# Side-chain changes in a nanobody against a Caloramator ROK family protein

A protein surface that mixes hydrocarbon with charged and amide groups poses a chemical problem: a binder must cover the nonpolar parts without stranding polar atoms that water would otherwise satisfy. The site considered here, on a ROK family protein from an unclassified Caloramator, was such a surface, formed mostly by helices. The binder was a 117-residue nanobody.

Target sequence, possibly one domain of the protein: MTIHELSLMGDERAICAINRAAEYLGLAVANLINTFNPQLIVLGGDLIDVNDYYLNGTIENAKKYALPDLYESCTIKRADTKGDAIIKGATVLVLDNLFDNI

Starting nanobody: QVQLQESGGGLVQPGGSLRLSCAASGSTIIYNVVGWYRQAPGKQREPVAISWTGGAAQYAEPVKGRFTISRDNAQNKVYLQMNSLKPEDTAVYYCWLYLPRLERSSWGQGTQVTVSS

Here is the predicted structure of the unmutated complex.
Amino acid sequence: MTIHELSLMGDERAICAINRAAEYLGLAVANLINTFNPQLIVLGGDLIDVNDYYLNGTIENAKKYALPDLYESCTIKRADTKGDAIIKGATVLVLDNLFDNI
Amino acid sequence: QVQLQESGGGLVQPGGSLRLSCAASGSTIIYNVVGWYRQAPGKQREPVAISWTGGAAQYAEPVKGRFTISRDNAQNKVYLQMNSLKPEDTAVYYCWLYLPRLERSSWGQGTQVTVSS
Repeated sequence: MTIHELSLMGDERAICAINRAAEYLGLAVANLINTFNPQLIVLGGDLIDVNDYYLNGTIENAKKYALPDLYESCTIKRADTKGDAIIKGATVLVLDNLFDNI
Repeated sequence: QVQLQESGGGLVQPGGSLRLSCAASGSTIIYNVVGWYRQAPGKQREPVAISWTGGAAQYAEPVKGRFTISRDNAQNKVYLQMNSLKPEDTAVYYCWLYLPRLERSSWGQGTQVTVSS
């Protein structure tokens, strides 16, 4: 049984693991926001792709640690499709400065 | 040191309602997963309601539609509204909080809920 499935059943250990991972990933995202001031961060990975609790927990932790103005100007979203095999590692980040080129 | 203090348990007739409260001290709950578990005599502790960061709530199947978890981040409290109570809801209810920086769960002492005529 996967950690995703266990979390949906309310398994305490699975929820603990996800919440811990979301804090670490959220901090990493916040560091990237504070360092690069990106307009877009794309997250990918087996658990991020399927578990909304992990995704939302990551975003909330990023908000906790990011400079408020930089966080508010950044979109954080899930990676696109199953076709992104290279992106499907534990964490994938895409920086897009489209508005800076206009 | 994190402390969780439950209150609001008691004896109630079938079909009745109770509201459990959990006051947390020593840590804020705003960025943590919090929830309620219960243990009936002779059974394993089981999940009841989980409030994830960002506000999503998750409920065990036997309580869906009857129980509502909520929190007050400013007062650092978690609530469980229990409606349409049944005898099978009789258990000790535990408040639970996960502390990711300490990598451990924190549990309250429990509050008894008894549903009986």

All structures and outcomes below were computed, and none was measured. Residues are numbered sequentially along each chain, without an antibody numbering scheme. Each design was built on and compared with the reference, the best design up to that point, initially the starting nanobody. Changes always refer to the binder.

## Y98→F

Y98, in CDR3, lay against target C16 and N19. Replacing it with phenylalanine was predicted to destabilize the complex severely, and no reliable binding arrangement emerged. Since only the hydroxyl was removed, that group probably mattered, although it had no evident hydrogen bond in the reference.

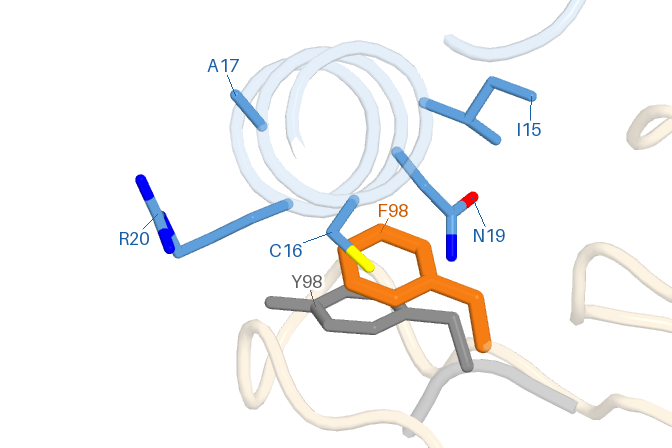
Y98→F overlaid on the reference pose near target C16, N19 and R20, with the old side chain gray, the new one orange and target residues blue. Dashes in these pictures mark polar contacts in a single prediction; the description keeps to bonds found in a majority of the models.

## Y31→G

The CDR1 residue Y31 rested on target K64. With glycine in its place, a large destabilization was predicted, and the nanobody could not be placed with confidence. The loss of ring contact with the lysine, or a more flexible loop, could have been responsible.

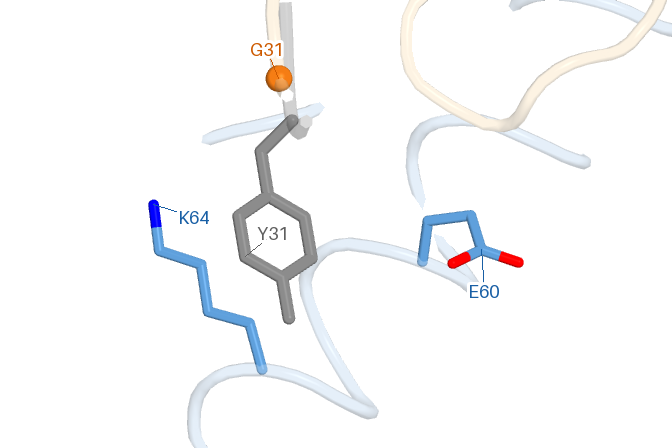
Y31→G with target E60 and K64.

## A57→G

A57, in CDR2, only grazed target Y53. Glycine here was predicted to destabilize the complex, although the marginal contact persisted. The contacts offered no explanation, but glycine may have loosened the backbone between binder A56 and Q58, which both lay against the target.

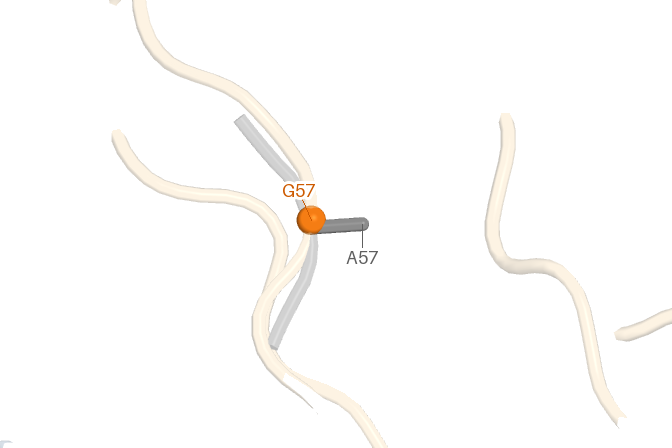
A57→G, with no target residue near enough to draw.

## Q58→F

Q58, in CDR2, hydrogen-bonded to the backbone of target S7 and L8 and leaned on L8 and Y53. The prediction for phenylalanine was a much less stable complex, with no dependable pose. A phenyl ring cannot replace an amide's hydrogen bonds, so the target backbone would probably have lost its partner.

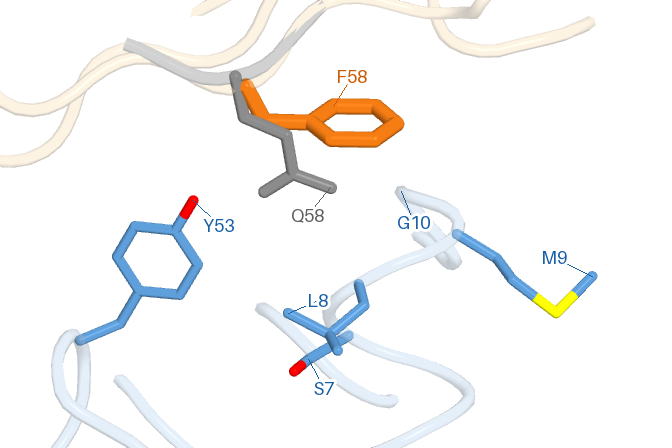
Q58→F overlaid on the reference pose near target S7, L8 and Y53.

## Q58→H

The same glutamine, with its bonds to the S7 and L8 backbone, was next exchanged for histidine. This too was predicted to destabilize the complex greatly, leaving its geometry unresolved. Histidine can form hydrogen bonds, so the position appeared to require glutamine's reach and shape as well as polarity.

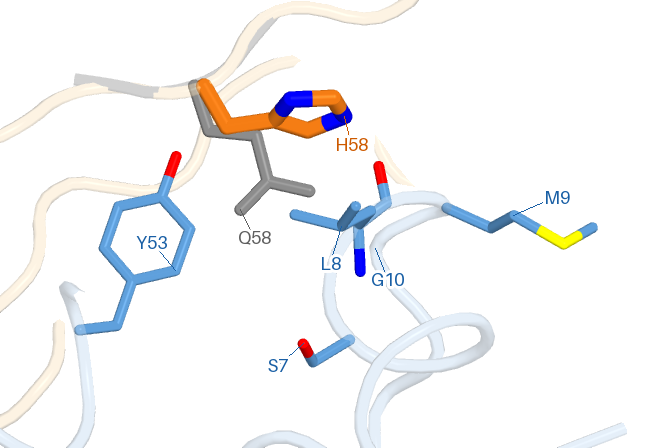
Q58→H overlaid on the reference pose near target S7, L8 and Y53.

## A57→T/P100→E

This design altered A57, at the fringe of target Y53, and CDR3 P100, which contacted target R20 and E23. Together the changes were predicted to be strongly destabilizing, and no trustworthy pose resulted. Glutamate may have repelled E23 or relaxed a loop that proline had constrained, but the threonine's share could not be separated.

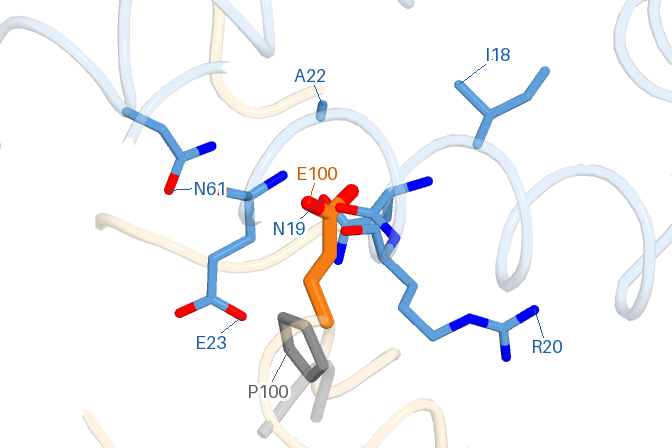
P100→E overlaid on the reference pose near target R20 and E23.

## W96→E

The indole of CDR3 W96 covered target E12 and I15. Predicted stability fell sharply with glutamate, and the model settled on no convincing arrangement. The change probably uncovered I15 while bringing a negative charge close to the E12 carboxylate.

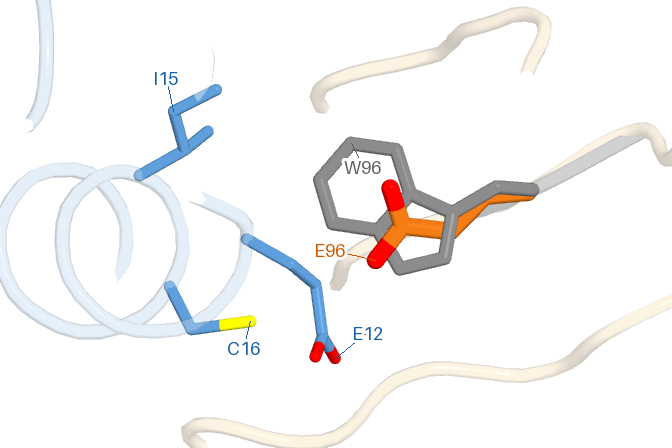
W96→E overlaid on the reference pose near target E12, I15 and C16.

## V33→F/Y98→N

V33, in CDR1, touched target I15 and N19, while Y98 met C16 and N19. Changing both was predicted to destabilize the complex markedly, with the pose left uncertain. Phenylalanine may have crowded the helix, and asparagine lacked tyrosine's ring and length; either could have sufficed.

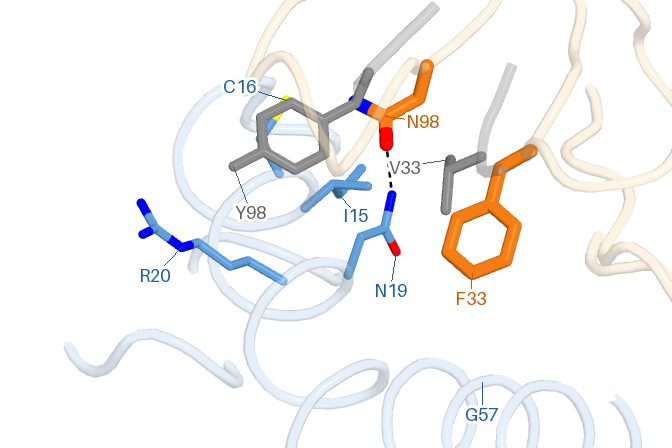
V33→F/Y98→N with target I15, C16, N19 and R20.

## W52→S

W52, in CDR2, spanned target I15, I18 and Y53. Serine led to a large predicted destabilization and no credible pose. Its small polar side chain presumably left this hydrophobic patch uncovered.

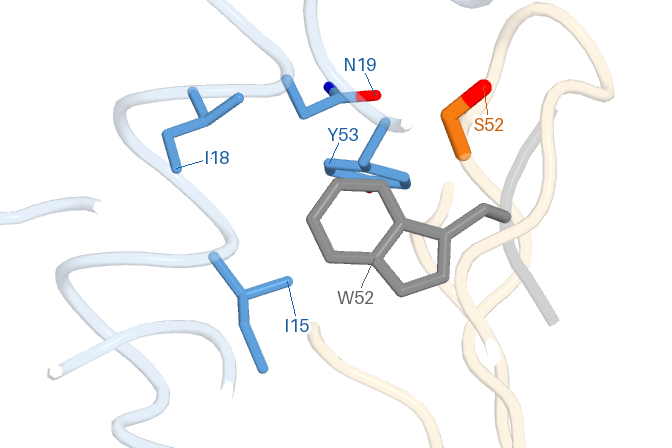
W52→S with target I15, I18, N19 and Y53.

## N32→S

N32, in CDR1, made only glancing contact with target N19. Shortening it to serine was predicted to destabilize the complex. S32 kept no persistent contact with the target, but so faint a loss hardly explained the result, and asparagine may also have supported the loop's shape.

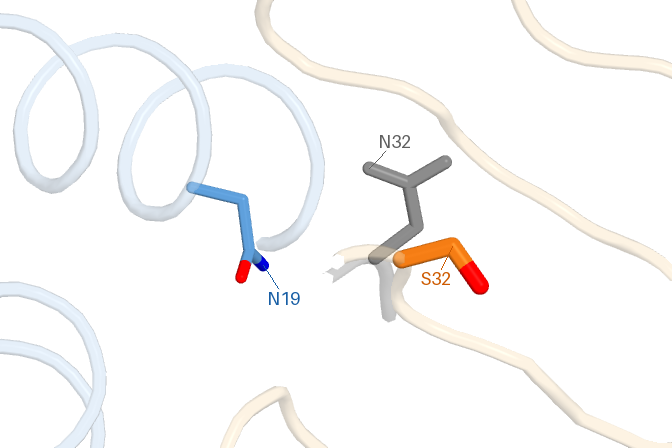
N32→S with target N19.

## I50→F/Y98→R

CDR2 I50, which sat against target I15, was changed together with Y98, the neighbor of target C16 and N19. The resulting complex was predicted to be far less stable, and its arrangement was indeterminate. Crowding at I15 and an arginine close to target R20 were both plausible causes.

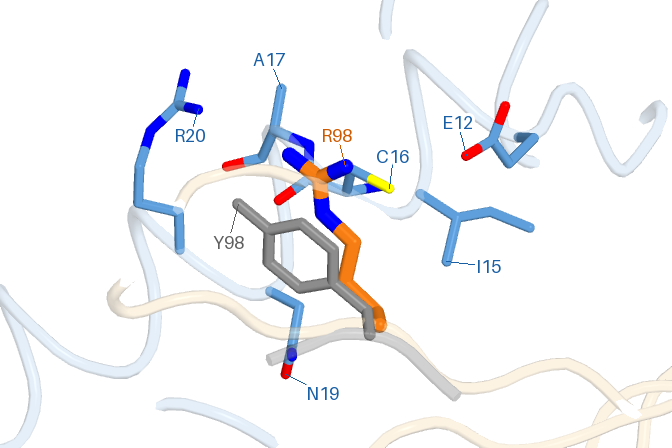
Y98→R overlaid on the reference pose near target C16, N19 and R20.

## A57→Y

A57, with its slight contact to target Y53, was now enlarged to tyrosine. Predicted stability was essentially unchanged, and the reference was retained. Y57 likewise only brushed Y53, suggesting that the side chain pointed away from the interface, where bulk was tolerated but added little.

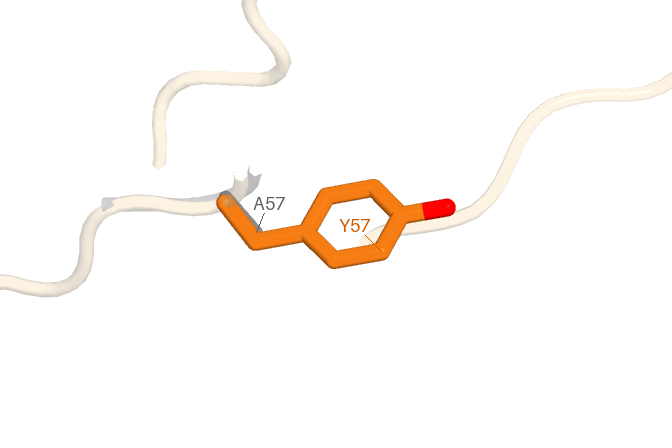
A57→Y, with no target residue near enough to draw.

## Y98→R/E103→V

Two CDR3 residues were changed: Y98, against target C16 and N19, and E103, against target R20. The pair was predicted to destabilize the complex profoundly, and no reliable pose was found. Adding a positive charge and removing a negative one near R20 was probably unfavorable, though neither change was tested alone.

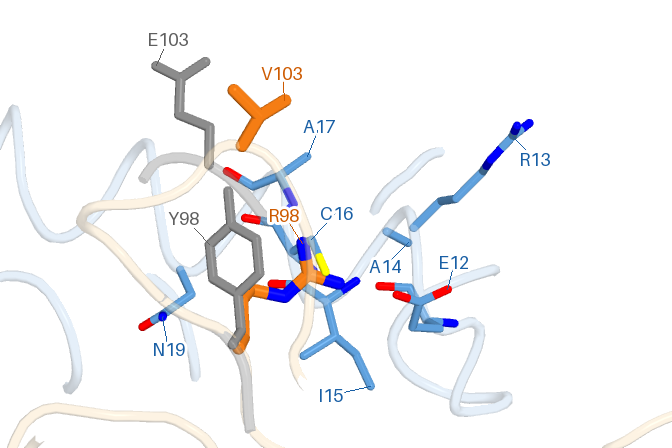
Y98→R/E103→V overlaid on the reference pose near target E12, C16 and N19.

## V33→T

V33, in contact with target I15 and N19, was replaced by the similarly shaped threonine. This change was predicted to stabilize the complex, and the design became the reference. T33 hydrogen-bonded to N19, so exchanging a methyl for a hydroxyl apparently gave that amide a partner without adding bulk. Elsewhere, binder Y98 gained a hydrogen bond to the target R20 backbone, and binder E103 came to rest on target Y24.

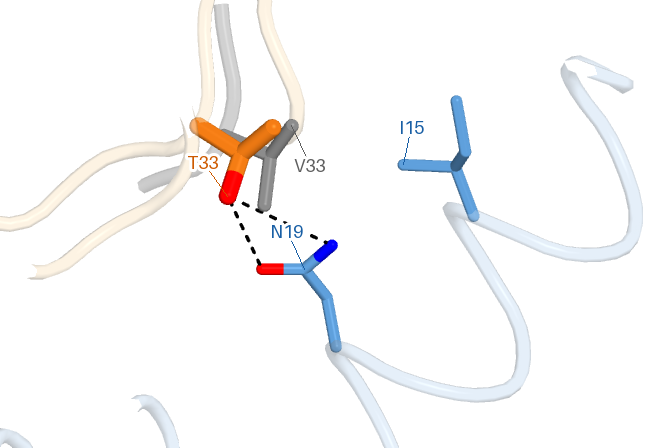
V33→T with target I15 and N19.

## R101→G

In the reference carrying T33, CDR3 R101 scarcely reached target E23. Glycine was predicted to leave stability about the same, so this design was not adopted. The G101 backbone hydrogen-bonded to E23, while binder Y98 gave up its packing against target R20 to lie against E23 and hydrogen-bond to it. These gains and losses may have roughly cancelled.

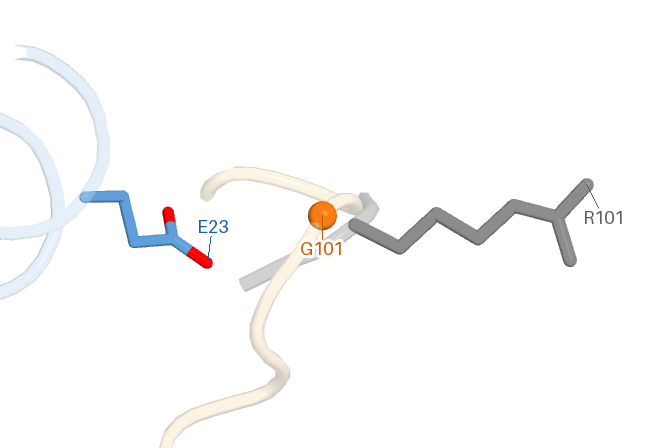
R101→G with target E23.

## R101→G/L102→T

The glycine at R101, on the edge of target E23, was combined with a change at CDR3 L102, which had no lasting target contact. The pair was predicted to stabilize the complex and was carried forward. G101 and Y98 engaged E23 as with glycine alone, and T102 lightly touched target R20 and E23. Binder T53 gained a hydrogen bond to target N19. Binder Y98 again lost its packing on R20, and hydrogen bonds from binder W96 to target E12 and binder E103 to target Y24 disappeared.

Because glycine alone had been neutral, the gain appeared to depend on T102, at least alongside G101. Its faint contacts did not explain this, though a smaller, polar residue may have suited the loop's charged surroundings better than leucine.

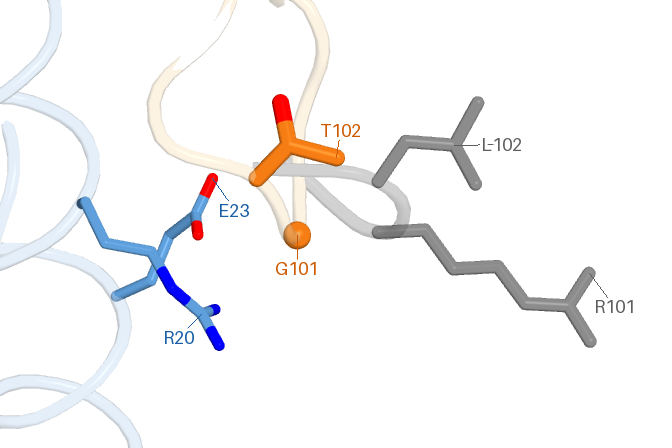
R101→G/L102→T with target R20 and E23.

## Requirements of the site

The best design carried V33→T/R101→G/L102→T. It was predicted to form a far more stable complex than the starting nanobody, with a confidently modelled interface.

Final nanobody: QVQLQESGGGLVQPGGSLRLSCAASGSTIIYNTVGWYRQAPGKQREPVAISWTGGAAQYAEPVKGRFTISRDNAQNKVYLQMNSLKPEDTAVYYCWLYLPGTERSSWGQGTQVTVSS

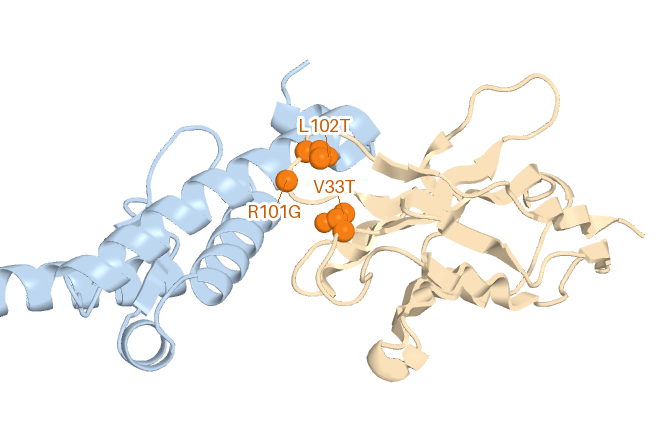
The final complex, with the target pale blue, the binder pale orange and side chains that differ from the start as orange spheres.

The predictions favored large aromatic residues over the target's nonpolar patch: binder W52 on I15, I18 and Y53, and binder W96 on E12, I15 and C16, with binder I50 also covering I15. The framework residues Y37, P47 and W107, which were never varied, met target G10 and E12.

Around this patch, the predictions favored well-placed hydrogen-bonding groups. Binder Q58 served the target S7 and L8 backbone, binder T33 and T53 paired with N19, and binder Y98 reached the R20 backbone and E23. Glycine at 101 offered its backbone to E23 but gave a predicted gain only with threonine at 102. Binder E103 remained against target R20.

The predictions argued against replacing either tryptophan with a small or acidic residue, substituting a ring for Q58, or removing the Y98 hydroxyl. They also disfavored serine at 32 and glycine at 31 or 57, even though none of these positions was among the principal contacts of the final interface.